User: Which surface of the helix-turn-helix DNA binding domain protein does this antibody Fv cover?

Target: MKVTVTAEWQEFHRNDVHGHRVEVAGYTAVVEQVSKADWKNGDYSPVWQLTVLQDHLRIVEVGQRDTLQDAKSAAETVIQADIQRNYNGAV

Starting design: VH: QVQLVQSGAEVKKPGASVKVSCKAFGYTFTDYLIHWVRQAPGQGLEWVGWIYSKNGITRYAQKFQGRVTMTRDTSISTAYMELSRLRSDDTAVYYCARSSSATRGFVPGYWGQGTMVTVSS VL: DIQMTQSPSSVSASVGDRVTIACQASQSISDALNWYQQRPGKAPQLLIYKASSLQSGVPSRFSGSGSGTDFTLTINSLQPEDFATYYCQQYYDYPWTFGGGTKLEIK

Folding the sequences together gives this model.
Amino acid sequence: MKVTVTAEWQEFHRNDVHGHRVEVAGYTAVVEQVSKADWKNGDYSPVWQLTVLQDHLRIVEVGQRDTLQDAKSAAETVIQADIQRNYNGAV
Amino acid sequence: QVQLVQSGAEVKKPGASVKVSCKAFGYTFTDYLIHWVRQAPGQGLEWVGWIYSKNGITRYAQKFQGRVTMTRDTSISTAYMELSRLRSDDTAVYYCARSSSATRGFVPGYWGQGTMVTVSS
Amino acid sequence: DIQMTQSPSSVSASVGDRVTIACQASQSISDALNWYQQRPGKAPQLLIYKASSLQSGVPSRFSGSGSGTDFTLTINSLQPEDFATYYCQQYYDYPWTFGGGTKLEIK
């Protein structure tokens, strides 16, 4: 059976951090714009850090993408894949 | 049994750099965050940052950005923290800590023995 | 930064006593709070996570409560090995921050 995830992302601003979050199917995905902070190469350019948790505890994914759209898409893909894997294990 | 073994004590002059290692045993190294926390003599605890062992992505406390680099080598299950442009108020015991479980990734639960870094002129 | 204020800074108590340690956050942190025990010369050890959940292997005499800004750690029957410093720590927002510690001395 195919598992499809539909996500409604909510924008937030907190402590000068611009981000988006979604909770779906027991997962929480947060995408935050951060600095690469690569001082050795002088690279402070912005990047989107994504964090996907199951039940607000288990790390499903920690990643980075150059664009917000890519970060959101990656989070949704990871959630769908994890749901599919857990479903296949149960069946 | 989960165990984190850190490198030995260091004495440094102001302006130098230090790199502390943290070798992991007894678990799948790539499944967890490694947190770094420091404690100045007679003082409380201060979070420095974390690294995700799987892919090397980091988060640093803002006060250390521009001076700290966290890395890991998955082939030897070892995390590293490098702090540069040292000053006397960087004198502290530096701890690495693994997440308390796979389901509590942001909660430091298993700690190394600590590495004393002394910065003196 | 979210400031974590612990009180008291130190306490003396006898074996068998009930001890309560308070931790206050400068803003709401929901239940994203840990408690640690640090014995002299040793690394911290996790006691409580998520305000009230007991870490595996921690004796049941330890308990945590609270949410929002006000949290407590309670030791219901103090034992000699509980001589240590106790820290609260929030993981709600970066940077994660610790309280200043409470030193527990056993008479």

Model: It covers a face made mostly of strands, with loops at its edges. Heavy CDR-H2 lies over target Ile59 and Val62, while CDR-H3 meets target Thr51, Leu53, Leu57 and Arg58. Around this largely hydrophobic patch, salt bridges reach target Arg14, Glu32 and Lys40. Numbering runs sequentially along each chain rather than following an antibody scheme. Every structure and binding verdict here comes from computation, not experiment.

User: Heavy Gly105 in CDR-H3 makes a backbone-to-backbone hydrogen bond with target Leu57. How would you characterise the impact of G105M on the bound state?

Model: The bound state is predicted to be destabilised. No reliable pose emerges for the methionine variant, so contacts cannot tell us why. The starting design remains the running best.

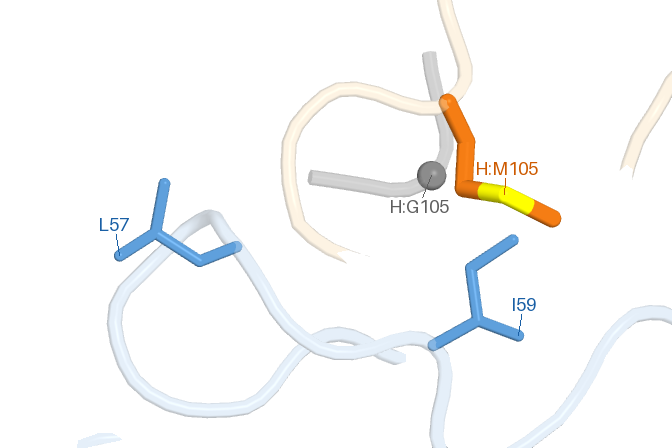
Heavy G105M near target Leu57 and Ile59, with the old side chain gray, the new one orange and target residues blue. The close-ups each come from a single predicted structure, whose polar contacts are dashed; a bond that most other predictions lack is treated as absent in the text.

User: Heavy Lys54 in CDR-H2 grazes target Glu61, and heavy Thr103 in CDR-H3 rests against target Arg58, their backbones hydrogen-bonded. Up, down, or flat: binding after K54F with T103V?

Model: Flat, by prediction, so neither is kept. Heavy Phe54 finds no lasting partner, and Val103 retains the backbone bond without the packing. That bond needs no particular side chain, which may explain the tolerance, though the separate effects are unknown.

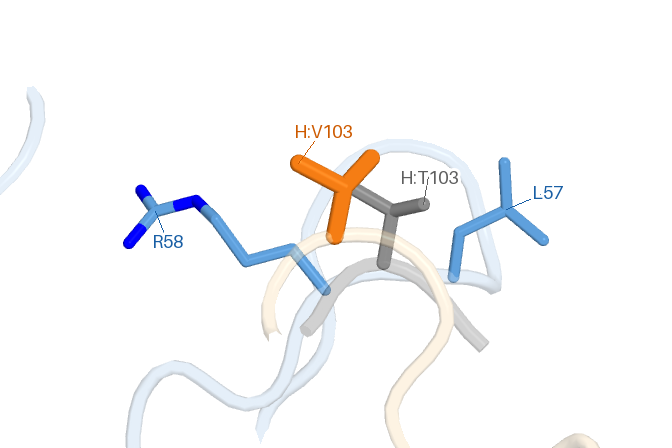
Heavy T103V beside target Leu57 and Arg58.

User: Heavy Ile57 in CDR-H2 lies across target Val62, Gly63 and Gln64. I'm curious whether I57Y leaves the target bound more firmly than the running best does.

Model: No, less firmly in the prediction, and isoleucine stays. The variant cannot be placed with confidence. A long aromatic side chain may fit poorly against this stretch of strand, but that is an inference.

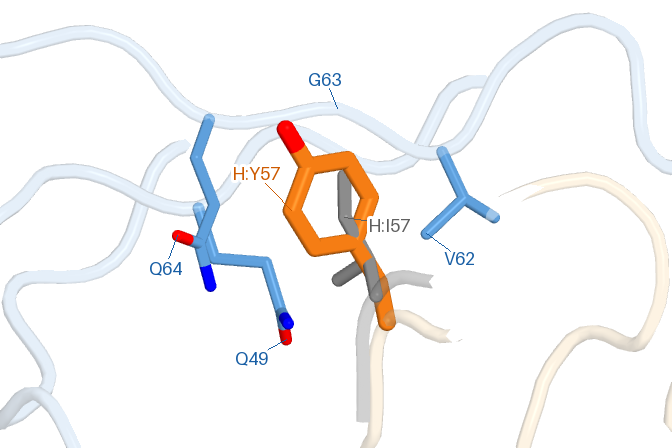
Heavy I57Y with target Gln49, Val62, Gly63 and Gln64.

User: Return to heavy Gly105 and its backbone bond to target Leu57. Imagine a binder that differs from the running best only by G105Y. How would its affinity compare?

Model: Predicted affinity is roughly unchanged. Tyrosine lies against target Thr51, Leu53, Leu57 and Ile59, but the backbone bond is no longer seen, so the gain and loss may cancel. Bulk alone therefore seems not to explain the methionine result. Glycine is retained.

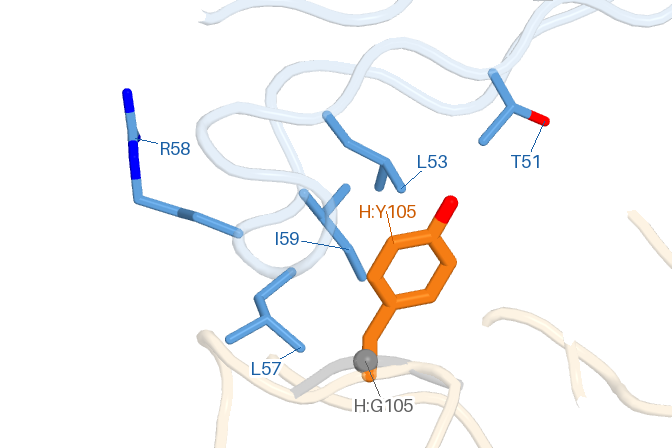
Heavy G105Y among target Thr51, Leu53, Leu57, Arg58 and Ile59.

User: Light Tyr91 in CDR-L3 has no consistent contact with the target. Give me a call on Y91F: keep, cut, or indifferent?

Model: Keep; predicted binding improves, and this becomes the running best. Light Phe91 settles against target Leu57. Removing the hydroxyl probably lets the ring approach the leucine without the cost of burying a polar group.

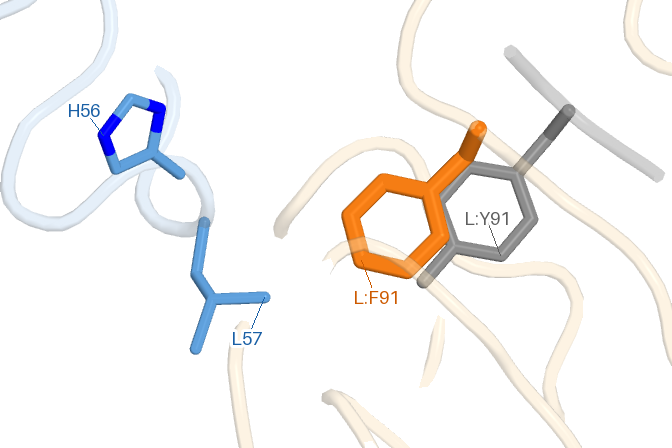
Light Y91F next to target His56 and Leu57.

User: Heavy Ser101 in CDR-H3 also lacks a stable target contact. Does S101D reduce the binder's affinity?

Model: No, computed affinity seems to increase, and the substitution is carried forward. Aspartate makes no regular target contact either, and heavy Gly105 loses its backbone bond to target Leu57. The contacts don't explain the gain; a change in loop shape or overall charge is possible.

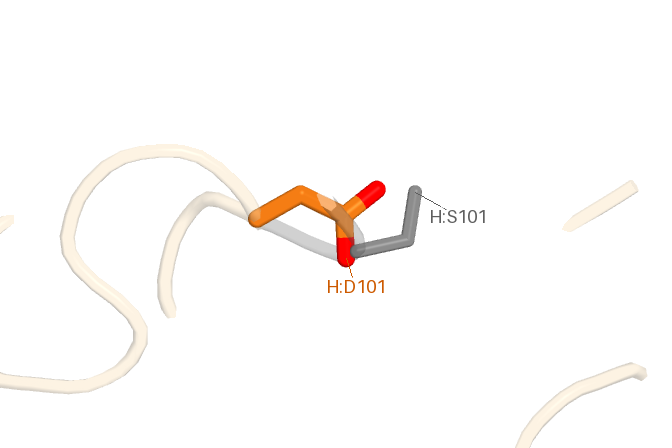
Heavy S101D, with no target residue near enough to draw.

User: In the running best, heavy Arg104 in CDR-H3 only brushes target Leu57, Arg58 and Ile59. What does R104D do to the bound state?

Model: Its modelled stability is essentially unaltered. Aspartate meets target Leu53 and forms a backbone-to-backbone bond with target His56. Elsewhere, heavy Phe106 gains contact with target Val62, while heavy Thr69 loses its hydrogen bond to target Trp39. This looks like an even exchange, and arginine stays.

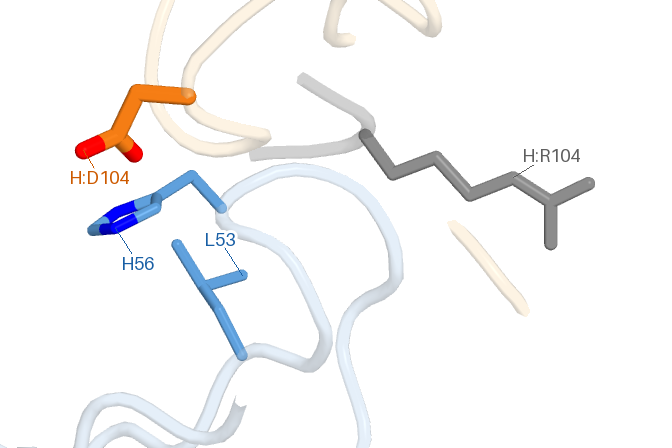
Heavy R104D near target Leu53 and His56, with the old binder laid onto the new pose.

User: Heavy Asp31 in CDR-H1 just reaches target Ile59. Is binding up, down, or flat after D31S?

Model: Flat, as computed. Serine skims the same isoleucine, suggesting that the charge at this peripheral position matters little. The running best is unchanged.

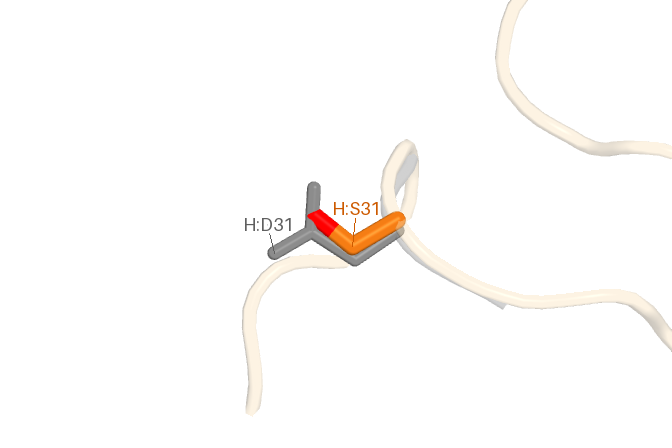
Heavy D31S, with no target residue within drawing range.

User: Heavy Tyr52 in CDR-H2 sits against target Ile59 and Val62. Does Y52E leave the target held more firmly?

Model: No, it is predicted to be held far less firmly. Glutamate keeps contact with target Val62 but loses Ile59, and heavy Asn55 no longer hydrogen-bonds to the backbone of target Val62. New packing of heavy Phe106 against target Ile59 and light Tyr49 against target Leu57 does not compensate. The likely cost is replacing a broad ring with a charge that is poorly solvated on a hydrophobic surface. Tyrosine stays.

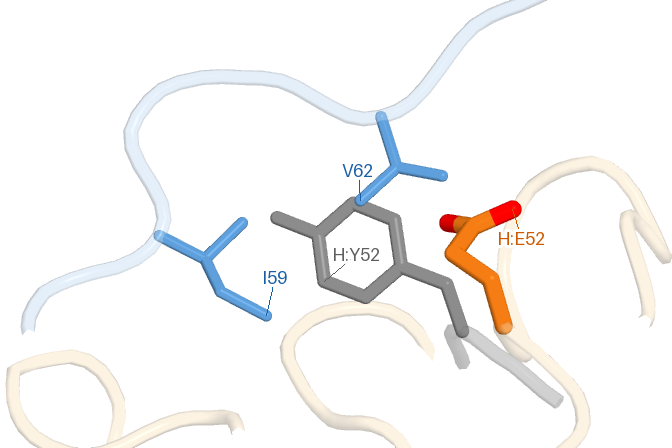
Heavy Y52E with target Ile59 and Val62.

User: Neither heavy Thr28 in CDR-H1 nor heavy Ser53 in CDR-H2 keeps in touch with the target. Suppose this round makes both T28I and S53L. How would affinity compare with the running best?

Model: Higher affinity is expected, and both are carried forward. Neither new side chain holds a target contact, but heavy Phe106 now reaches target Ile59, and light Tyr49 reaches target Leu57. The pair may shift how the antibody sits, though those same contacts appear with heavy Y52E and so do not guarantee a gain. Neither substitution can be credited alone.

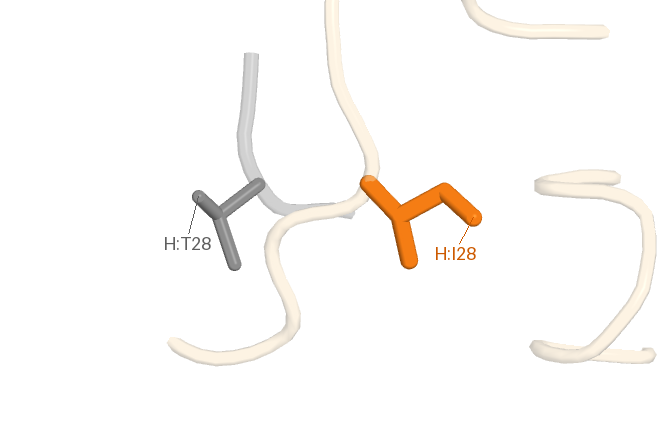
Heavy T28I, with the old binder laid onto the new pose and no target residue close enough to show.

User: Light Tyr92 in CDR-L3 leans on target Arg14. What is your call on Y92F: keep, cut, or indifferent?

Model: Indifferent; predicted binding is flat, so tyrosine remains. Phenylalanine only grazes target Arg14, and light Asp93 loses its hydrogen bond to target Asn15. These edge contacts apparently contribute little, perhaps because water can replace them.

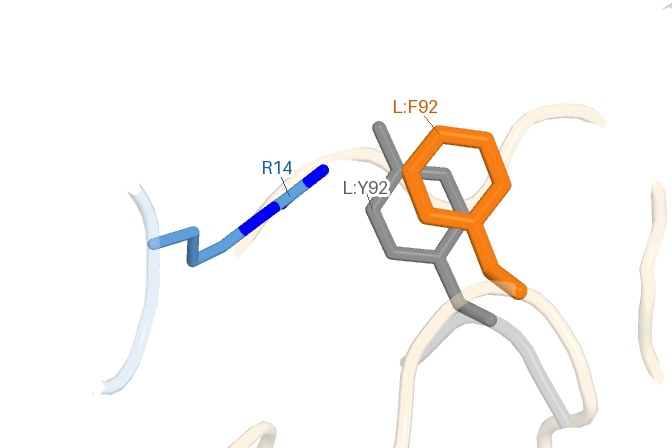
Light Y92F beside target Arg14.

User: Light Tyr49, a framework residue, now rests on target Leu57. Does Y49I reduce affinity?

Model: No, modelled affinity seems to increase, giving a new running best. Isoleucine keeps the contact with target Leu57, and heavy Arg104 and Val107 now press against that leucine too. A smaller, branched side chain may let both chains close around it. Light Asp93 loses its bond to target Asn15, which again suggests that bond is dispensable.

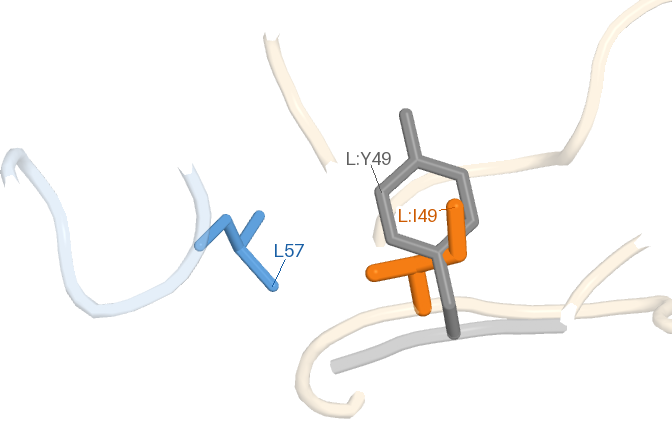
Light Y49I with target Leu57.

User: Heavy Ala102 in CDR-H3 makes glancing contact with target Arg58. How would you describe the effect of A102S on the bound state?

Model: It is predicted to be about as stable as before. Serine makes the same marginal contact, and its hydroxyl appears to find no partner on the target. Alanine is retained.

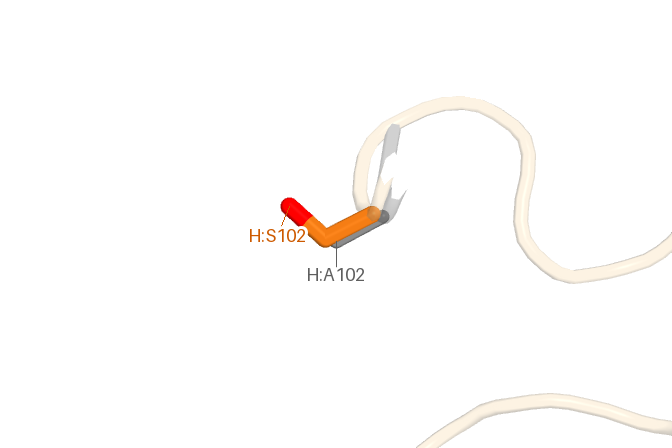
Heavy A102S, with no target residue near enough to appear.

User: Heavy Phe106 in CDR-H3 covers target Thr51, Leu53, Leu57 and Ile59, and its backbone bonds to that of Leu57. Up, down, or flat after F106M?

Model: Down, according to the prediction. Methionine preserves the backbone bond and the contacts with target Leu53, Leu57 and Ile59, but misses Thr51, and heavy Val107 loses its packing against target Leu57. A flexible chain probably fills this patch less well than a flat, rigid ring. Phenylalanine stays.

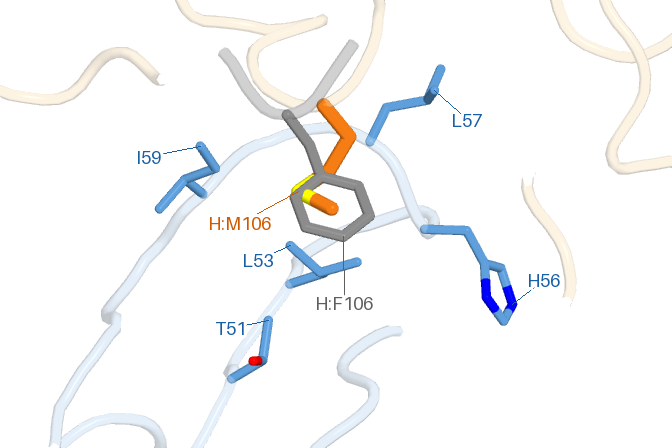
Heavy F106M among target Thr51, Leu53, His56, Leu57 and Ile59.

User: Heavy Ala102 still lies at the fringe of target Arg58. Would A102P leave the target bound more firmly than the running best does?

Model: No, about as firmly, by prediction. Proline also only brushes the arginine. The loop seems to accept its backbone constraint without benefiting, and the substitution is not adopted.

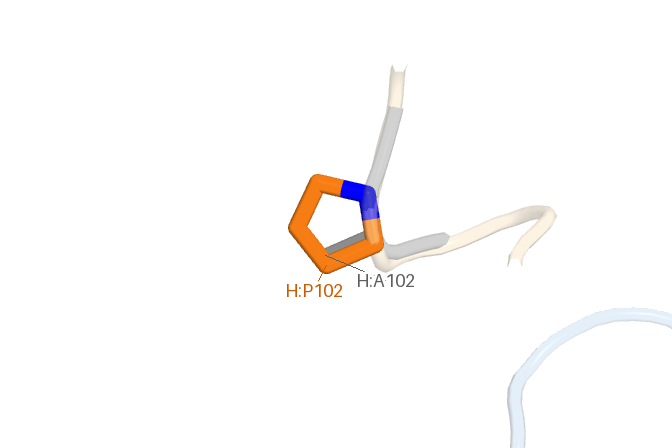
Heavy A102P, with no target residue close enough to draw.

User: Which design is best overall?

Model: It combines heavy T28I, S53L and S101D with light Y49I and Y91F. It is predicted to bind far better than the start, and its interface is modelled with confidence.

Its sequence is: VH: QVQLVQSGAEVKKPGASVKVSCKAFGYIFTDYLIHWVRQAPGQGLEWVGWIYLKNGITRYAQKFQGRVTMTRDTSISTAYMELSRLRSDDTAVYYCARSSDATRGFVPGYWGQGTMVTVSS VL: DIQMTQSPSSVSASVGDRVTIACQASQSISDALNWYQQRPGKAPQLLIIKASSLQSGVPSRFSGSGSGTDFTLTINSLQPEDFATYYCQQFYDYPWTFGGGTKLEIK

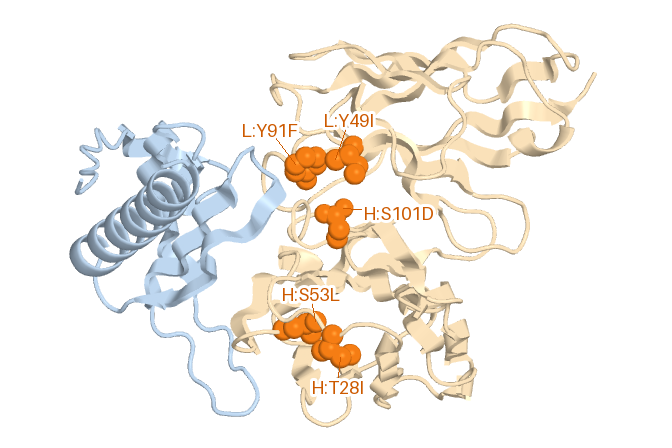
The whole final complex, with the target pale blue, the binder pale orange and side chains that differ from the start as orange spheres.

User: What does this target want from a binder?

Model: The predictions favor a close, nonpolar fit around target Leu57, supplied by light Ile49 and Phe91 together with CDR-H3. They favor aromatic rings at heavy 106, over target Thr51, Leu53, Leu57 and Ile59, and at heavy 52, over target Ile59 and Val62. Heavy Leu33, Trp50 and the branched Ile57 complete that hydrophobic cover.

Polar contacts frame it. In the best design, heavy Thr103 pairs its backbone with target Arg58, and heavy Gly105 and Phe106 do so with target Leu57. Salt bridges join heavy Arg59 to target Glu32, heavy Glu82 to target Lys40, and light Asp93 to target Arg14, though no round tests them directly. Positions without target contacts can matter too, as heavy Asp101 shows, while the substitutions tried at heavy 31, 102 and 104 and light 92 make little difference.

The predictions argue against tyrosine at heavy 57, methionine at heavy 105 or 106, and above all replacing the ring of heavy Tyr52 with a charged glutamate.